Interviewer: A tryptophan in a helix marks the site on our target, a RidA family protein from Alphaproteobacteria.

The target sequence is: MITRHRKARTLYGAVEHNGVLYLAGHAASDLNGGMKEQTRETCAKIEALLKELGSDKTKLLSARIYLSDMSRKEEMNEAWMEWLDEADLPSRATIGGADLGDPKRLIEIVVIAAKD

The starting minibinder, of 93 residues, is: SKSYYAEIEPKAEVQLDDIIVKVDLKNKKATLKMAGKEYILEPVNPSGYDEDGFLVFKSKEKVKDKDGKEYVVYLLIWKNDEGKTVLNLALFN

A model of the two together, with the target as the first chain:
């Protein structure tokens, strides 16, 4: 059974299948912040949606991190490690050089998480 | 980091562990009280809920707990699939 959560105009914020949550990409609302600030806000949004859906950040399985500028990766890593405990880290790939639409948007994160 | 999840009324005062959060969503105002000090949380969305469906507030200054540990604070408010207003308060250090 596929369950769809958080309907938007062209997508759902999360899709659930077989106890797995597939989240849409998320980015910060405050685009005036640097990489650390945008990463923190993005992680907070992801955590909020996971909690609403009966999951949490300890259940992350996979993350794809898209950066507009790969040279800012270590700033992202600092905020990432503020958010997550080492024991709960998901698999991860980081891609740089991404056109994220708005030139001030530094990061977008796509996660997959277990539910329950 | 620390975070808290709760269902709220659009104008509410909520106790979250040792933190008191006050919200007035009609006027897009929020404050946080911790360790005897009250902090203004500023909206980051100029006109309301963002493209992901969140109304986002951020602390103007770092928030301190009773031990002097400092946090950057985000308060996210949205409507869940049942139409209830919910929040997530996230503290990063």
């Amino acid at each position: 059974m596929i369950t769809r959560h958080r309907k938007a105009r062209t997508l759902y914020g999360a899709v659930e299948h077989n106890g797995v949550l597939y989240l849409a990409g998320h980015a910060a609302s405050d685009l005036n912040g640097g990489m650390k600030e945008q990463t923190r806000e993005t992680c907070a949004k992801i955590e909020a949606l996971l909690k609403e859906l009966g999951s949490d950040k300890t259940k992350l399985l996979s993350a794809r991190i898209y950066l507009s500028d790969m040279s800012r990766k270590e700033e992202m890593n600092e905020a990432w490690m503020e958010w997550l405990d080492e024991a709960d880290l998901p698999s991860r790939a980081t891609i740089g050089g991404a056109d994220l639409g708005d030139p001030k948007r530094l990061i977008e994160i796509v996660v997959i998480a277990a539910k329950d | 980091s620390k975070s808290y999840y709760a269902e709220i009324e659009p104008k509410a005062e909520v106790q979250l562990d040792d933190i008191i959060v006050k919200v007035d969503l009609k006027n897009k105002k929020a404050t946080l009280k911790m360790a005897g000090k009250e902090y203004i949380l500023e909206p980051v969305n100029p006109s309301g809920y963002d493209e992901d469906g969140f109304l986002v507030f951020k602390s103007k200054e770092k928030v301190k707990d009773k031990d002097g540990k400092e946090y950057v604070v985000y308060l996210l408010i949205w409507k869940n699939d049942e139409g209830k207003t919910v929040l997530n308060l996230a503290l990063f250090n």

How do they meet?

Designer: That tryptophan, target W83, touches binder F92. The binder's strands lie across the target helix spanning E37 to E52, while its loops reach target R6, H26 and S29. These structures, and every effect on binding we discuss, are computed rather than measured.

Interviewer: Each trial mutates the binder that is the running best. What does D81T do?

Designer: Predicted affinity is about unchanged, so D81 stays. In this loop, threonine gives up hydrogen bonds to target H5 and the R6 backbone, but also removes a negative charge near target E52. Those effects may offset each other.

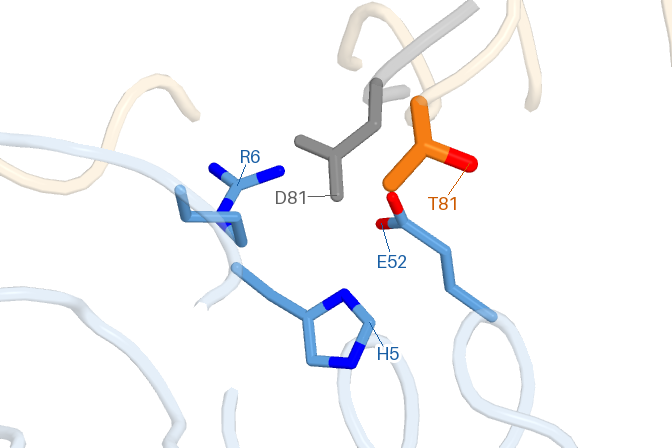
D81T beside target H5, R6 and E52, with the old side chain gray, the new one orange and target residues blue. Dashes in these pictures mark polar contacts in a single prediction; the text follows the consensus of the predictions, so the two can differ.

Interviewer: And E51A, in another loop?

Designer: The calculation has no real preference, and E51 remains. Alanine loses the salt bridge to target R105 and makes no lasting contact of its own, suggesting that the bridge contributes little.

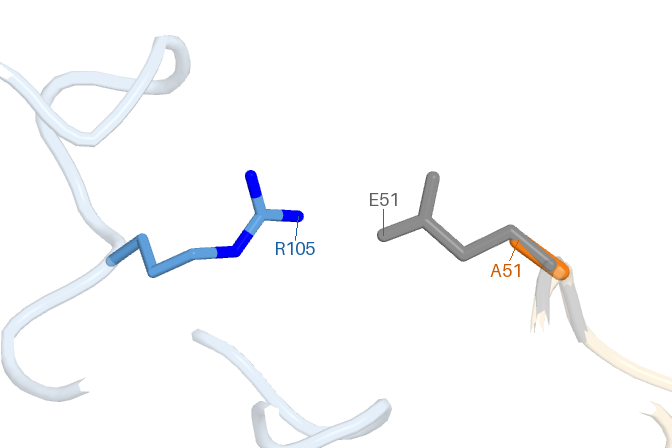
E51A with target R105.

Interviewer: What happens with N88F, on strand 9?

Designer: Predicted affinity increases, making this the running best. Asparagine touches only target A48, whereas phenylalanine spreads over A44, E47, A48 and K51. The small alanines probably leave room for a ring to cover nonpolar helix surface, outweighing the hydrogen bonds that binder S3 loses to target K51.

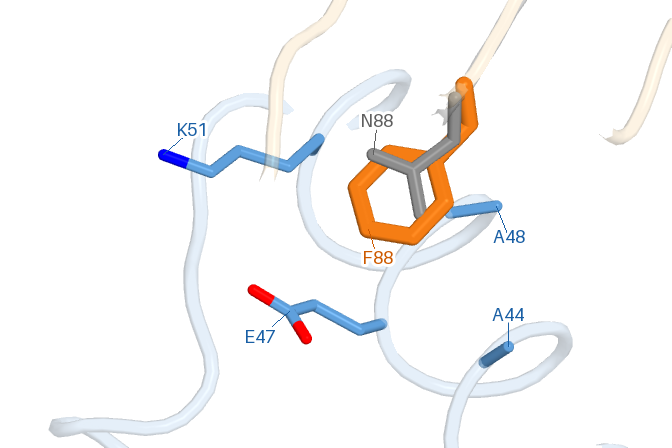
N88F with target A44, E47, A48 and K51.

Interviewer: How about Y5F, on strand 1?

Designer: It leaves predicted affinity about level and is not kept. Either ring rests against target K51 and E52, so the hydroxyl seems dispensable here.

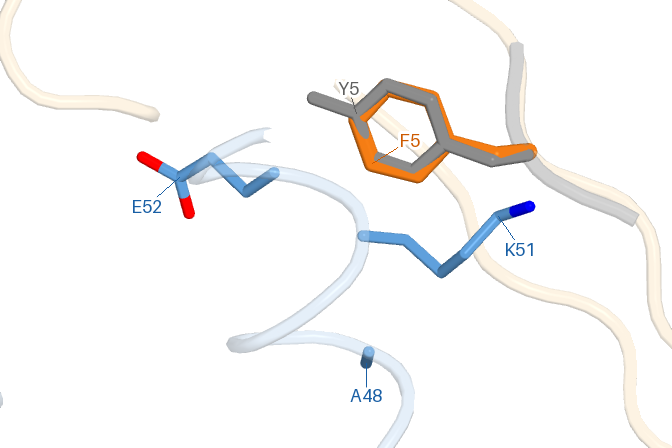
Y5F near target A48, K51 and E52.

Interviewer: What comes of the loop mutation V44K?

Designer: It is neither favored nor disfavored, so valine stays. Valine touches target S29 and D30, while lysine touches D30 and forms a salt bridge with it. Binder K58 loses its own bridge to D30, however, so one lysine may simply replace the other.

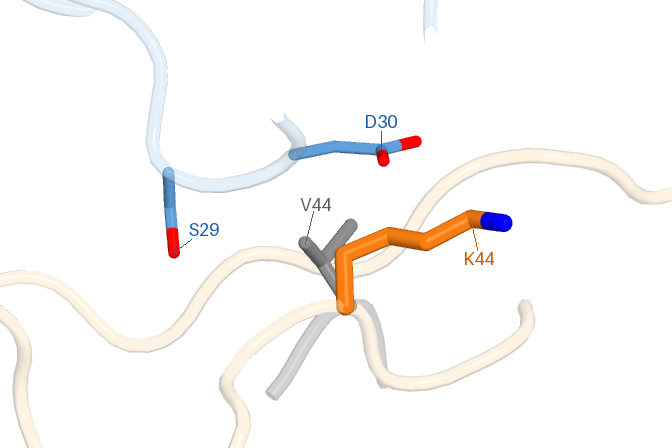
V44K with target S29 and D30.

Interviewer: And K58A, on strand 6?

Designer: Predicted affinity holds steady, and K58 is retained. Alanine drops the bridge to target D30, while new packing appears elsewhere, including binder V72 against target R40. That may compensate, or the bridge may be worth little, as is common when water competes for charges.

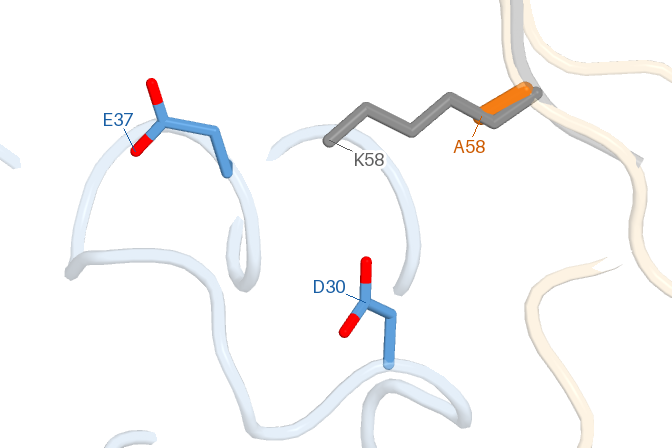
K58A near target D30 and E37.

Interviewer: How do D50T, F54W and N80Y fare together?

Designer: The combination is disfavored by the calculation and dropped. Binder D50 has a hydrogen bond to target S29 and a salt bridge to K45; threonine only grazes S29. The neighboring binder residues E51 and D52 also lose contacts. Meanwhile, the larger side chains find no new partners: position 54 still touches target K45 and A48, and position 80 still touches E52. A disturbed loop is a plausible cause, but no mutation is isolated.

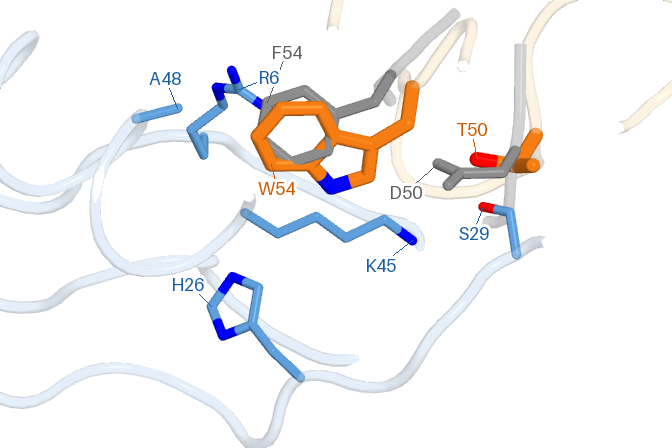
F54W and D50T among target R6, H26, S29, K45 and A48.

Interviewer: What about V86K, on strand 9?

Designer: The calculation favors it, and it joins N88F in the running best. Valine has no lasting target contact, but the longer lysine reaches target E52. Binder Y5 and N80 also gain hydrogen bonds to that glutamate, although binder D81 loses its bonds to target H5 and E52. A positive side chain plausibly suits this acidic spot.

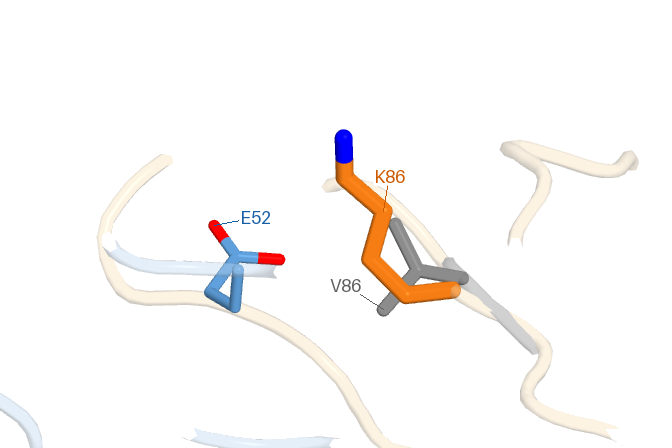
V86K with target E52.

Interviewer: What does L76Y do on strand 8?

Designer: Predicted affinity decreases sharply, so leucine stays. It sits against target A44 and K45, in the middle of the contacted helix. Tyrosine adds target E41, but binder V56 loses its contact there, and binder S1 loses hydrogen bonds to target K57 and E82. The ring may be too bulky, shifting how the whole sheet sits.

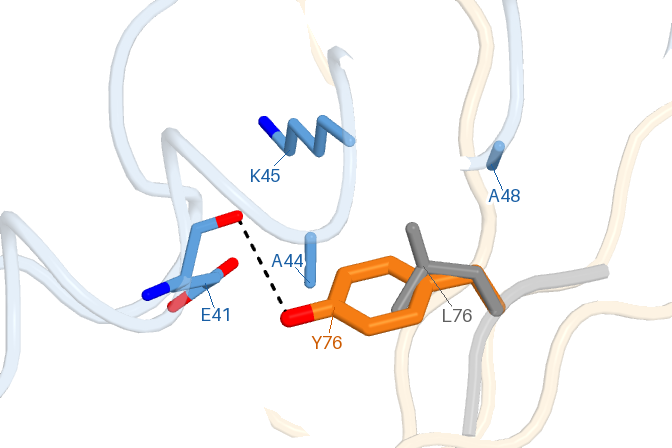
L76Y with target E41, A44, K45 and A48.

Interviewer: And F54Y, on strand 6?

Designer: There is no appreciable change in predicted affinity, and F54 remains. Tyrosine keeps the packing against target K45 and A48 and adds hydrogen bonds to R6 and the backbones of K45 and L49. Yet binder Y5, D50 and D52 each lose a hydrogen bond, so the gains may merely repay the losses.

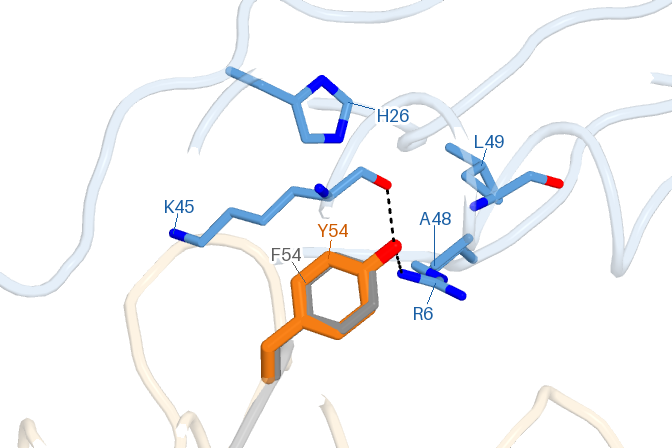
F54Y among target R6, H26, K45, A48 and L49.

Interviewer: What is the effect of P10E?

Designer: The calculation is indifferent, so proline stays. Neither residue makes a stable contact with the target from this loop.

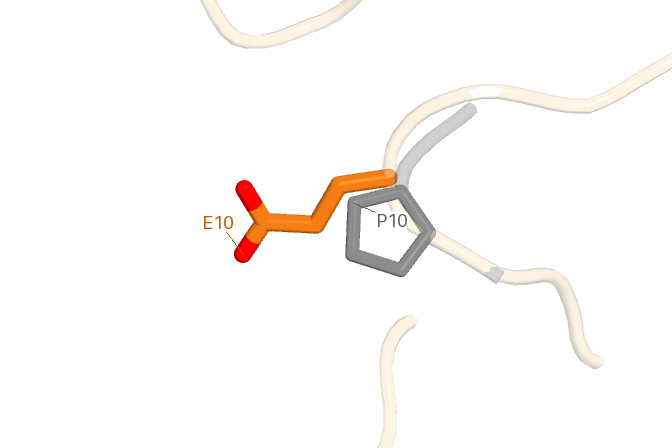
P10E, with no target residue near enough to draw.

Interviewer: What about Y5F, V44N and D52W in one trial?

Designer: Predicted affinity increases, and all three enter the running best. At binder position 52, tryptophan gives up aspartate's salt bridge to target K45. It keeps the backbone hydrogen bond to target R6 and the packing against H26, and adds contact with A27 and a hydrogen bond to the G25 backbone. An indole offers both a broad face and a hydrogen bond donor, which may suit this target loop.

Binder N44 still touches target D30 and trades the S29 contact for a hydrogen bond to E41. Binder F5 keeps its packing but loses the hydrogen bond to target E52. Y5F alone was neutral earlier, which points toward the other mutations without separating them.

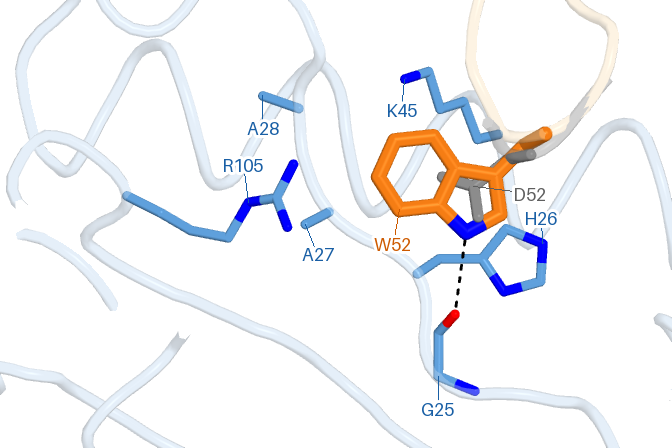
D52W among target G25, H26, A27, A28, K45 and R105.

Interviewer: How does N44I compare with that design?

Designer: Predicted affinity is much the same, so N44 is kept. Isoleucine loses the hydrogen bond to target E41 and touches S29 and D30, as valine did. This tolerance hints that D52W mattered more in the previous trial, though that remains an inference.

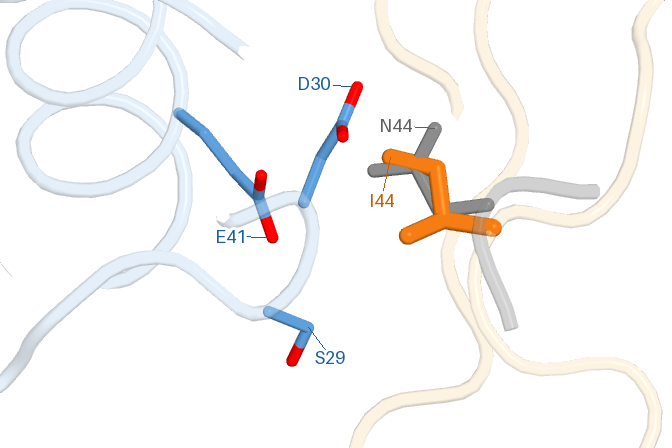
N44I with target S29, D30 and E41.

Interviewer: And F5W, W52I and A90L together?

Designer: They are disfavored by the calculation, and none is carried forward. Binder I52 retains contact with target R6 and H26 but loses A27 and the hydrogen bond to G25, while nearby binder D50 lets go of target S29. Binder W5 touches target K51 but no longer E52, and binder L90 rests against target A44, which alanine only brushed. Losing the indole at 52 could explain the decrease, but the other mutations may share in it.

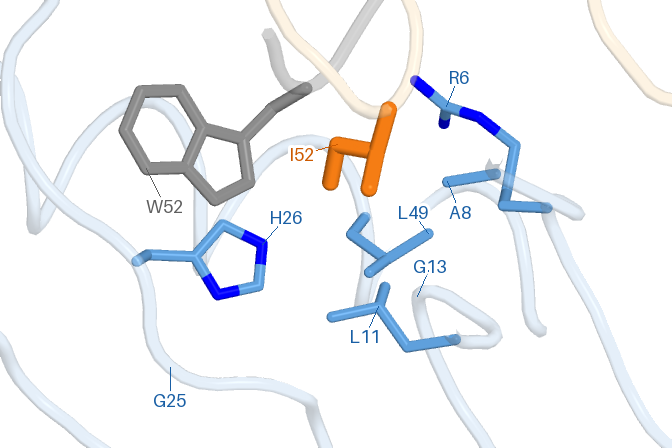
W52I among target R6, A8, L11, G13, G25, H26 and L49.

Interviewer: What does F88M do?

Designer: Predicted affinity hardly moves, and phenylalanine stays. Methionine covers the same target residues, A44, E47 and A48. That suggests the position needs nonpolar reach more than an aromatic ring as such.

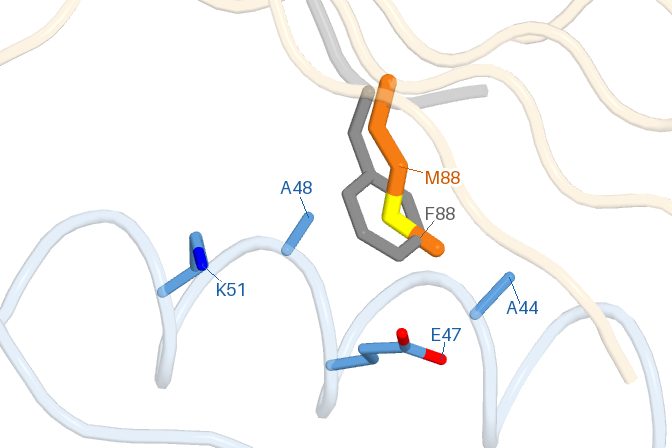
F88M with target A44, E47, A48 and K51.

Interviewer: How about F5G, V56P and K86T?

Designer: Predicted affinity decreases, so the running best stands. Glycine loses the ring's packing against target K51 and E52. Threonine loses the packing and salt bridge that lysine makes with target E52 in the running best, and binder N80 parts from that glutamate too. Proline only skims target S29 and E41, where valine sat against E41. Glycine and proline also tend to destabilize strands, so several causes are plausible and this trial cannot distinguish them.

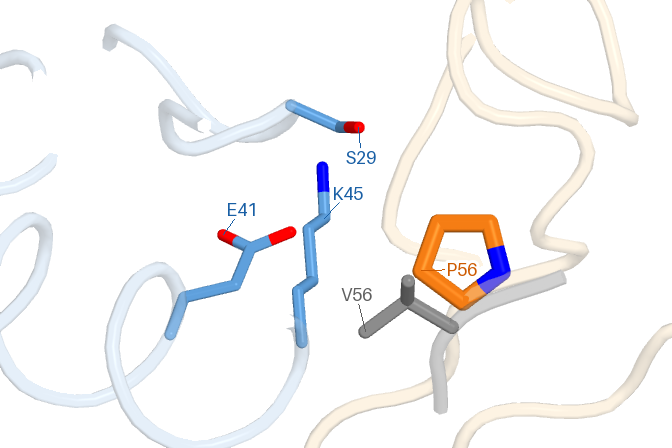
V56P near target S29, E41 and K45.

Interviewer: Which design is best overall?

Designer: The one carrying Y5F, V44N, D52W, V86K and N88F. The calculation favors it strongly over the start, and its interface is predicted with confidence.

Its sequence is: SKSYFAEIEPKAEVQLDDIIVKVDLKNKKATLKMAGKEYILEPNNPSGYDEWGFLVFKSKEKVKDKDGKEYVVYLLIWKNDEGKTKLFLALFN

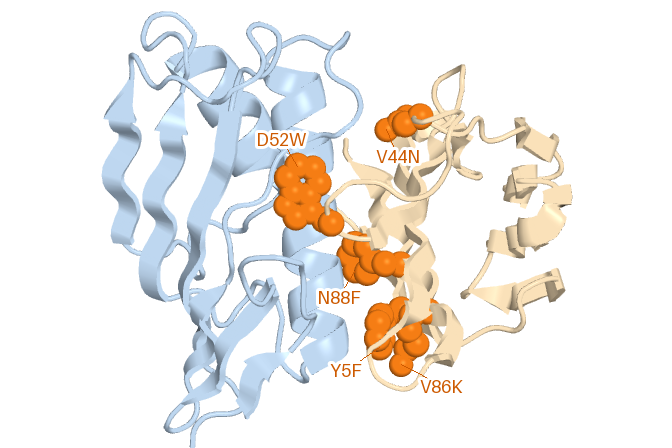
The whole final complex, with the target pale blue, the binder pale orange and side chains that differ from the start as orange spheres.

Interviewer: So what does this target want from a binder?

Designer: The predictions favor a nonpolar sheet face over the target helix around A44 and A48, supplied by binder F54, L76, W78, F88 and F92, with F92 also reaching target W83. Position 88 does well with a sizable hydrophobic side chain, either phenylalanine or methionine. Position 76 strongly prefers leucine to tyrosine, while 54 accepts phenylalanine or tyrosine.

Around that core, they favor lysine at binder position 86, beside target E52. They also appear to favor tryptophan at binder position 52, against target G25 to A27, and aspartate at 50, by target S29 and K45, although the evidence for both comes from combined mutations.

The predictions argue against crowding position 76, and against stripping the contacts around target K51 and E52 while putting glycine and proline into strands. Single mutations at binder positions 10, 44, 51, 58 and 81 make little difference. An extra hydrogen bond or salt bridge need not raise predicted affinity, especially when a neighbor loses one in exchange.